A lysine on one strand of the target, held by an aspartate and a glutamate of the starting nanobody, was the most distinctive residue of the site. The target was a quercetin dioxygenase-like cupin family protein from Actinomycetes, possibly one domain of it. All structures and binding outcomes were computer predictions rather than measurements.

Target: MTSRSATGTGPAGRTAREADEARVLCDTRALAESPPLPGGVLWKLAESGRQLDANVVRLAPGDRITAHTETQLDVMLLVVSGDGVLGAGPADEPRPLTEGALAWLPHGAPRSITAGETGLTYVTVHPRRPGMRIGTRPGT

Starting nanobody: EVKLVESGGGLVQPGGSLRLSCAASGSTSNVQIMGWYRQTPGKQRDLVADIVSASLIEYGDSVKGRFTISRDNTKNTVYLQMNSLKPEDTAVYYCYGFTLLVVSYWGQGTQVTVSS

Predicted starting complex, target first:
Amino acid sequence: MTSRSATGTGPAGRTAREADEARVLCDTRALAESPPLPGGVLWKLAESGRQLDANVVRLAPGDRITAHTETQLDVMLLVVSGDGVLGAGPADEPRPLTEGALAWLPHGAPRSITAGETGLTYVTVHPRRPGMRIGTRPGT
Amino acid sequence: EVKLVESGGGLVQPGGSLRLSCAASGSTSNVQIMGWYRQTPGKQRDLVADIVSASLIEYGDSVKGRFTISRDNTKNTVYLQMNSLKPEDTAVYYCYGFTLLVVSYWGQGTQVTVSS
């Protein structure tokens, strides 16, 4: 006789330290259909206790993020919709960004993005920001 | 090439209020998220609040309902209104800015001390 009248173990209440239920966070394709003005961050991960950060970003057609470098965080970038071009440095051939492209943006490597004629929507995922290293500033 | 300058820290009694400001200068057009982290000695930095727009704001659990973040894009400045301050809010508060390609900029920090 198997009685399952006792409820299965539901998680305890929703404390910040124990709110780790697997769930769908957003529909990135639906976010990509939002109005293009202004472009920018459409969604960001905000779960308490998270070890990762993630953003959904839209660039309007022709928008450019000029070359710059993140020195601390490795970033993965997944194209959700649209098209564009990834630049890895001034001498490097531009690389196409198309739907489903998964790009690796290691810390220390310069990168730039130019959105194509349809705009570009992508997800970034990276380690949660560790904060500024205070002890590495030069004596001033 | 973004510089962040914090102001408004200081000493305040429990239950009091402070307003922090952080002005961004330089190549600010790429900075989409601005906000605040805080750090107490011997502990990791904790998110206090960050903001993309009035409709996209995150608060740390311990400050919800007491702190309000706001942003003036014409001045490239973010503000943190801190009300109902408690001794556990004592920390160095760091402004940060974050670009669309995941590049972080940090200020030098401003001390907030809540004690009688």

Numbering ran sequentially along each chain, without an antibody scheme. The lysine, target K44, formed salt bridges with binder D50 and E58 in CDR2, while CDR3 lay against a largely hydrophobic set of target strands. Each mutant was compared with the parent, the best design up to that point. All replacements were in the binder.

The first mutant combined L56→Q in CDR2 with V103→I in CDR3. L56 had grazed target residues V41 to K44, and V103 had rested against target H68, T69 and E70. Binding to the target probably persisted unchanged, and the parent was kept. Q56 remained peripheral and I103 packed only against H68, suggesting that the other contacts of the valine mattered little.

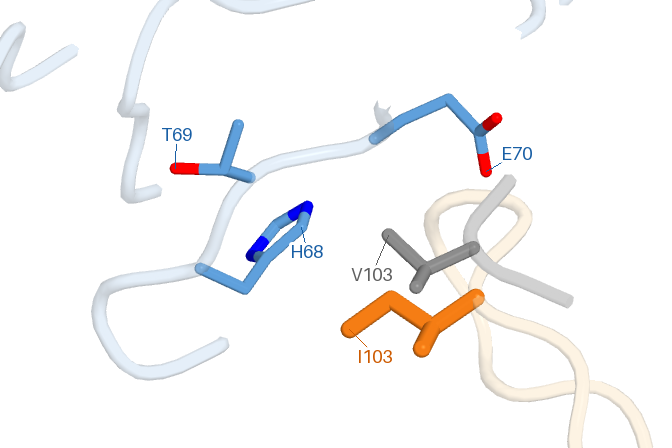
V103→I beside target H68, T69 and E70, with the old side chain gray, the new one orange and target residues blue. The close-ups each come from a single predicted structure, whose polar contacts are dashed; the text follows the consensus of the predictions, so the two can differ.

F98→Q, in CDR3, was paired with V103→R. F98 had packed against target H126 and R129, and V103 against the H68 loop. The predicted effect on affinity was strongly beneficial, and this mutant became the parent. Q98 hydrogen-bonded to target N55, while R103 lay against H68. An amide may have suited these polar surroundings better than a phenyl ring, although the replacements were not tested separately.

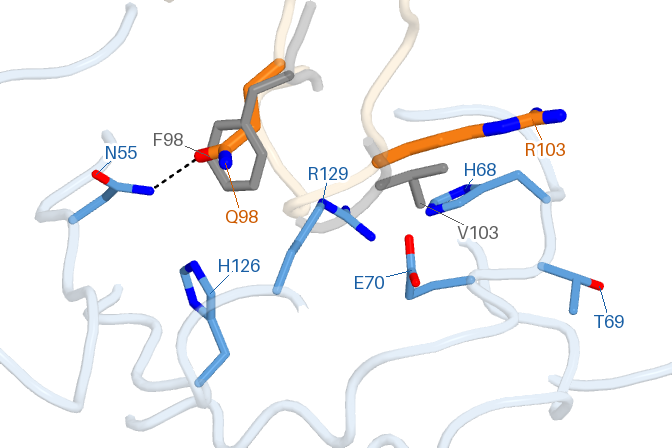
F98→Q and V103→R with target N55, H68, T69, E70, H126 and R129.

L56→R and L101→E replaced a leucine lying on target K44 and a CDR3 leucine nestled among target I65, H68, L105, I113 and Y122. Predicted affinity worsened greatly, and both were discarded. R56 bonded to the backbone of target L42. E101 gained a hydrogen bond to H68 and a salt bridge with target R111, but lost much of the hydrophobic packing, and binder Q98 and L100 lost hydrogen bonds. The new bonds probably could not repay the cost of placing a charge in a greasy pocket.

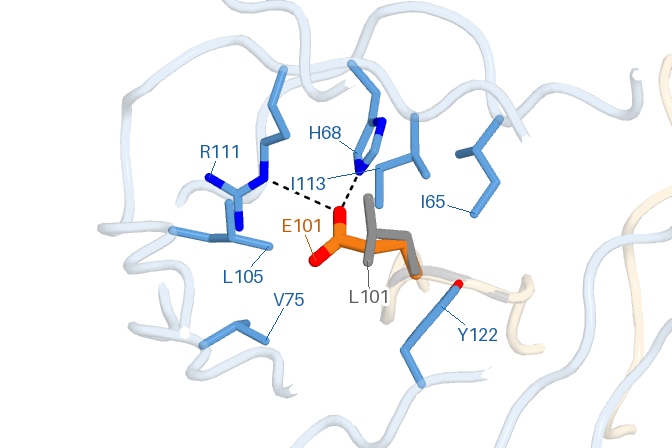
L101→E among target I65, H68, L105, R111, I113 and Y122.

The next mutant carried N30→L in CDR1 and Q98→N. N30 had brushed target R64, I65 and T66, and Q98 had bonded to target N55. Binding probably deteriorated, so the parent stayed. L30 remained marginal, and N98, a methylene shorter than glutamine, found no stable partner. Either replacement could have been responsible.

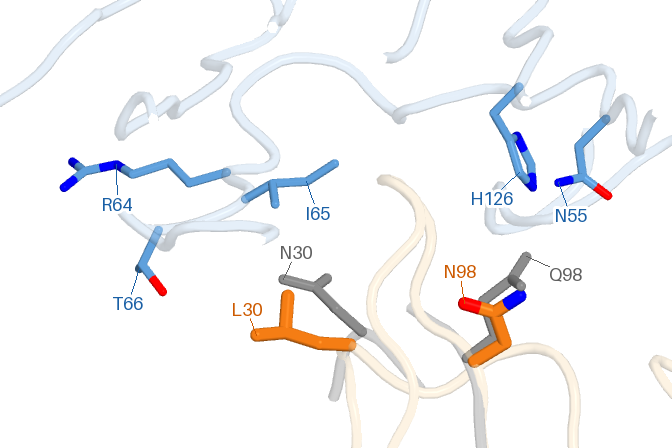
N30→L and Q98→N near target N55, R64, I65 and T66.

R103→V was combined with its CDR3 neighbor S104→N. R103 had packed against target H68, and S104 had bonded to target R129. No effect on affinity was expected, and neither was adopted. V103 regained its original contacts, and N104 hydrogen-bonded to target E70. Because the arginine could be removed in this setting, the earlier gain more likely came from F98→Q.

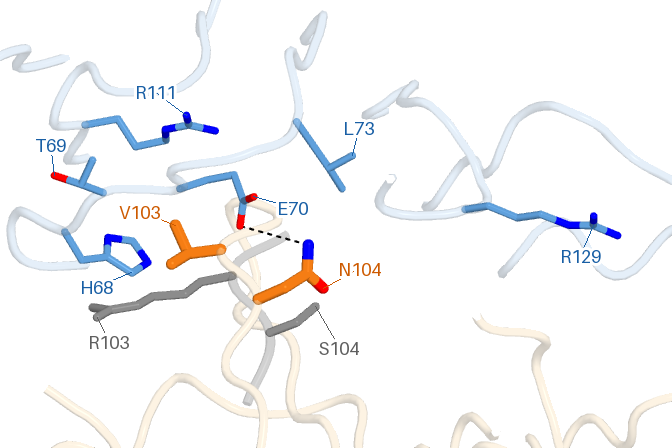
R103→V and S104→N with target H68, T69, E70 and R129.

Q32→R in CDR1 and Q98→E replaced glutamines that had, respectively, packed against target V41 and bonded to target N55. Predicted affinity was maintained, and the parent was retained. R32 reached the backbone of target G39. E98 kept the bond to N55, presumably because glutamate matches glutamine in length and can also accept a hydrogen bond.

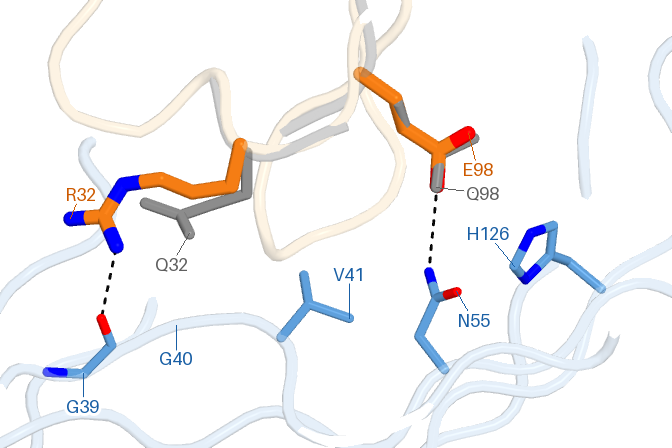
Q32→R and Q98→E near target G39, V41 and N55.

N30→D and I33→Y both fell in CDR1, where N30 had skimmed target R64 to T66 and I33 had packed against target V41 and K44. Binding of this mutant probably deteriorated, and it was set aside. D30 made no lasting contact, and Y33 kept K44 but lost V41. A compact aliphatic group may have fitted there better than a ring, though the aspartate could also have contributed.

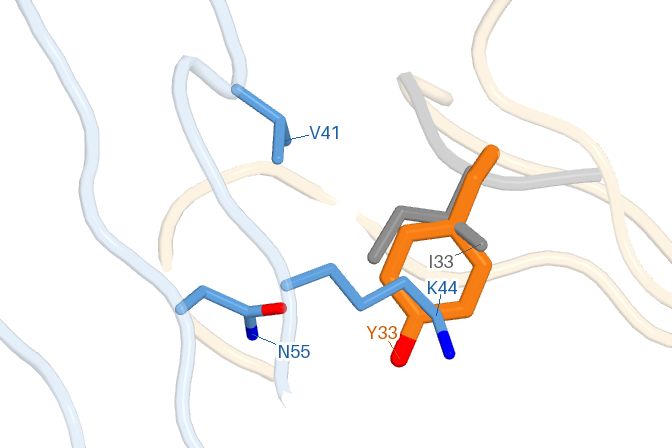
I33→Y with target V41, K44 and N55.

N30→R was tested with E58→K. N30 had lain at the edge of the site, whereas E58 had formed salt bridges with target K44 and R50 and packed against A46. The computed effect on affinity was strongly detrimental, and the parent stood. No reliable bound arrangement emerged, so new contacts could not be assigned. Repulsion between the new lysine and the basic target residues was a plausible cause.

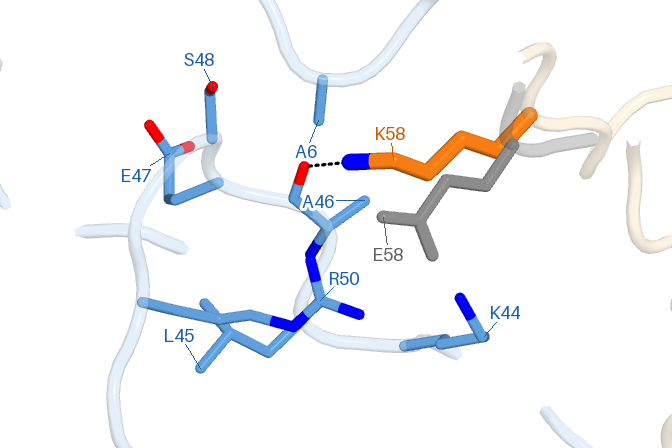
E58→K with target K44, A46, S48 and R50.

L101→M and V102→T altered the middle of CDR3. L101 had filled the pocket by target I65 and I113, and V102 had packed against target V75, T124 and H126. Modelled affinity held level, and neither was carried forward. M101 occupied much the same pocket, while T102 bonded to target E70 and packed against L73 and H126. Preserving approximate size apparently sufficed, even though binder Q98 lost its bond to N55.

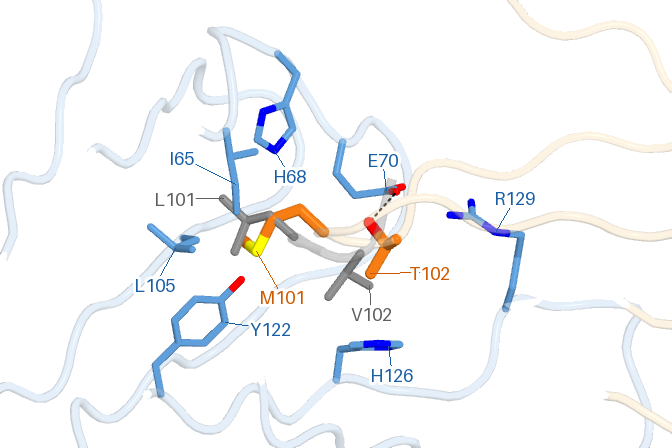
L101→M and V102→T with target I65, H68, E70, Y122 and H126.

L100→I and L101→I moved the branch point of adjacent CDR3 side chains. L100 had packed against target G40 and V57 and made a backbone hydrogen bond to Y122, which also lined the pocket around L101. Binding probably weakened, leaving the parent in place. I100 kept the backbone bond but left G40, and I101 touched target L77 but no longer Y122. Branching close to the backbone may have fitted less well at one or both positions.

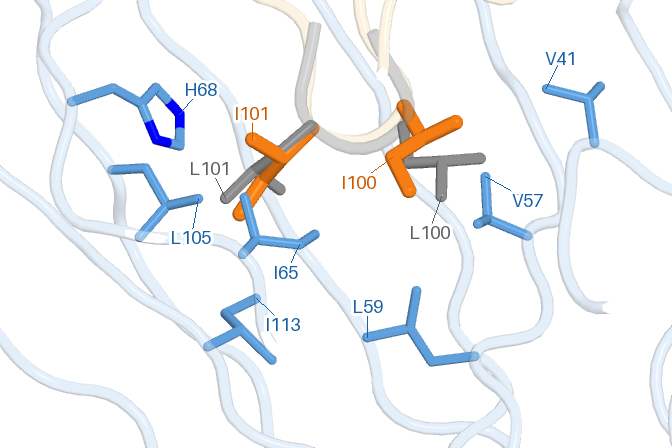
L100→I and L101→I with target V57, I65, H68, L105 and I113.

Y96→P and L100→R replaced a CDR3 tyrosine without a stable target contact and the leucine on target G40 and V57. No change in affinity was expected, and the parent was kept. P96 also lacked a partner. R100 preserved the backbone bond to Y122, packed against target V57, L59 and I65, and formed a salt bridge with D63. Its long chain probably substituted for leucine while carrying the charge to a polar edge.

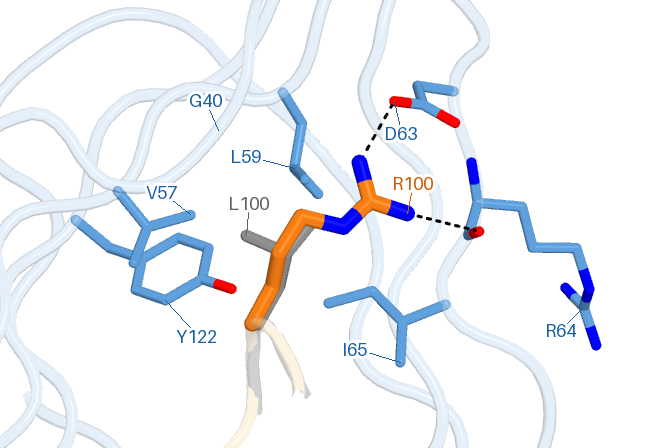
L100→R with target V57, L59, D63, R64, I65 and Y122.

L100→A and V102→L shrank the residue on target G40 and V57 and enlarged the one on target V75, T124 and H126. Predicted affinity was maintained, and neither was adopted. A100 still touched V57 and bonded to Y122, and L102 kept V75 and H126. Position 100 thus seemed to need little bulk, unless the larger L102 compensated.

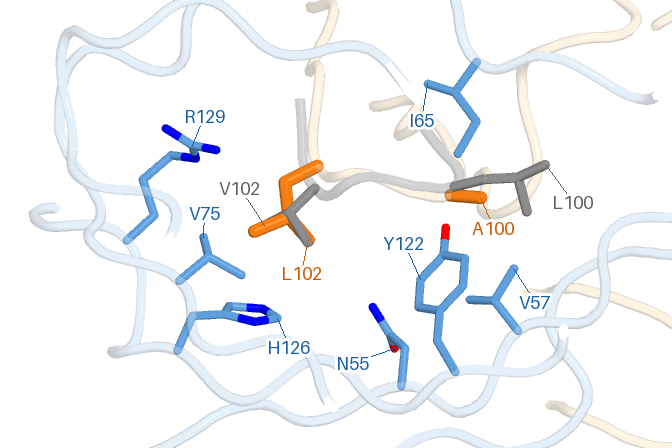
L100→A and V102→L with target V57, V75, Y122 and H126.

L56→M was paired with T99→N in CDR3. L56 had rested on target K44, and T99 had had no consistent partner. Binding probably improved, and this mutant became the parent. M56 only grazed target V41 to K44, and N99 only brushed target I65 and H68, while binder N30 gained a hydrogen bond to the backbone of target R64. These light contacts did not clearly explain the gain.

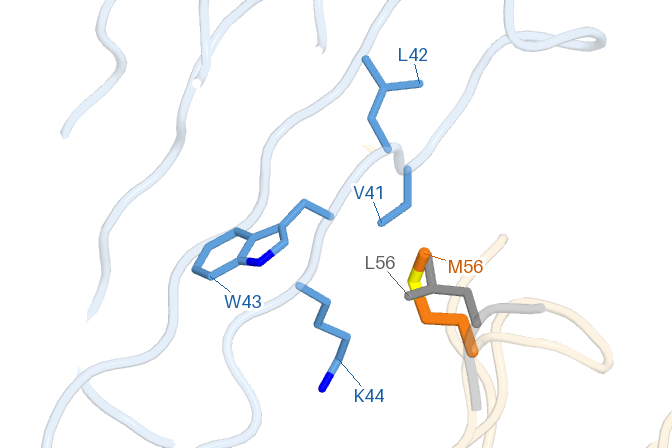
L56→M beside target V41, L42, W43 and K44.

N30→L and L100→M replaced the asparagine now bonded to target R64 and the leucine on target G40 and V57. The predicted effect on affinity was detrimental, and both were dropped. L30 packed against target I65, and M100 kept the leucine's contacts and added L59. Loss of the hydrogen bonds from N30 and from nearby binder Q32 to target V41 seemed the likelier cause.

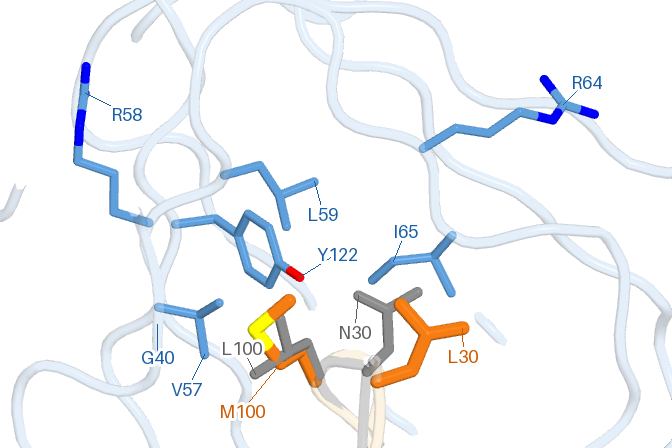
N30→L and L100→M with target G40, V57, L59, R64 and I65.

Q32→H was combined with S104→Y. Q32 had packed against target G40 and V41 and bonded to the V41 backbone, and S104 had bonded to target E70 and R129. Modelled affinity worsened, and the parent remained. H32 made only glancing contact. Y104 kept the E70 bond, exchanged R129 for H126 and packed against target L73 and P130. This packing apparently did not offset the lost polar contacts, which included that of binder N30.

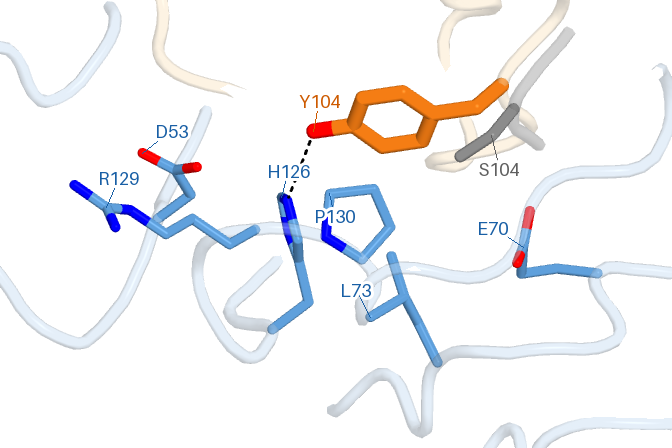
S104→Y with target E70, L73, H126, R129 and P130.

I33→D and E58→W replaced the isoleucine on target V41 and K44 and the glutamate bridging target K44 and R50. Binding probably deteriorated sharply, and the mutant was rejected. D33 formed its own salt bridge with K44 but left V41, W58 merely packed against K44 and A46, and binder D61 lost its bond to target S48. The relocated acid seemingly could not replace both the R50 salt bridge and the V41 packing.

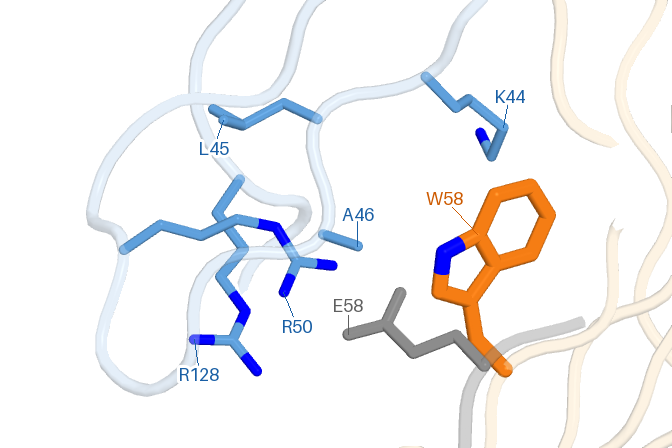
E58→W with target K44, A46 and R50.

The best design overall carried L56→M, F98→Q, T99→N and V103→R. It was predicted to bind far better than the starting nanobody, with a confidently modelled interface.

Final nanobody: EVKLVESGGGLVQPGGSLRLSCAASGSTSNVQIMGWYRQTPGKQRDLVADIVSASMIEYGDSVKGRFTISRDNTKNTVYLQMNSLKPEDTAVYYCYGQNLLVRSYWGQGTQVTVSS

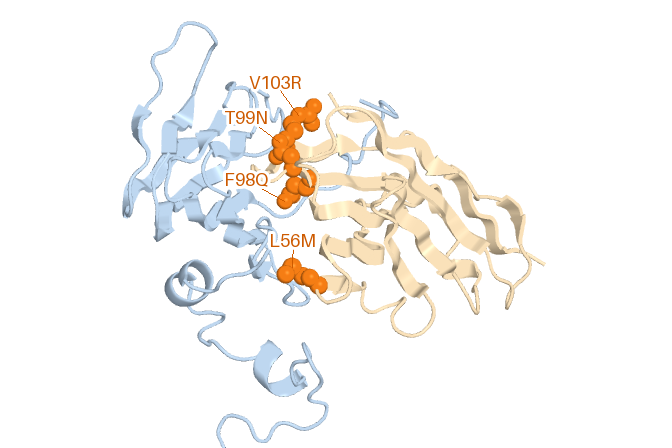
The final complex, with the target pale blue, the binder pale orange and side chains that differ from the start as orange spheres.

Overall, the predictions favored acidic binder residues at 50 and 58 facing target K44, with E58 also reaching R50, and an aliphatic I33 against V41. In CDR3 they favored glutamine or glutamate at 98 near target N55, leucine or methionine at 101 in the pocket by I65 and I113, and a modest, uncharged side chain at 102 against H126. Position 100 bonded to target Y122 through its backbone and accepted leucine, alanine or arginine, and 103 was also tolerant. Polar N30, Q32 and S104 were best retained in the final design, and M56 and N99 were favored as a pair. Although every replacement was tested alongside another, the predictions argued against removing the acid at 58, burying a charge at 101, placing isoleucine at both 100 and 101, or replacing N30 or I33.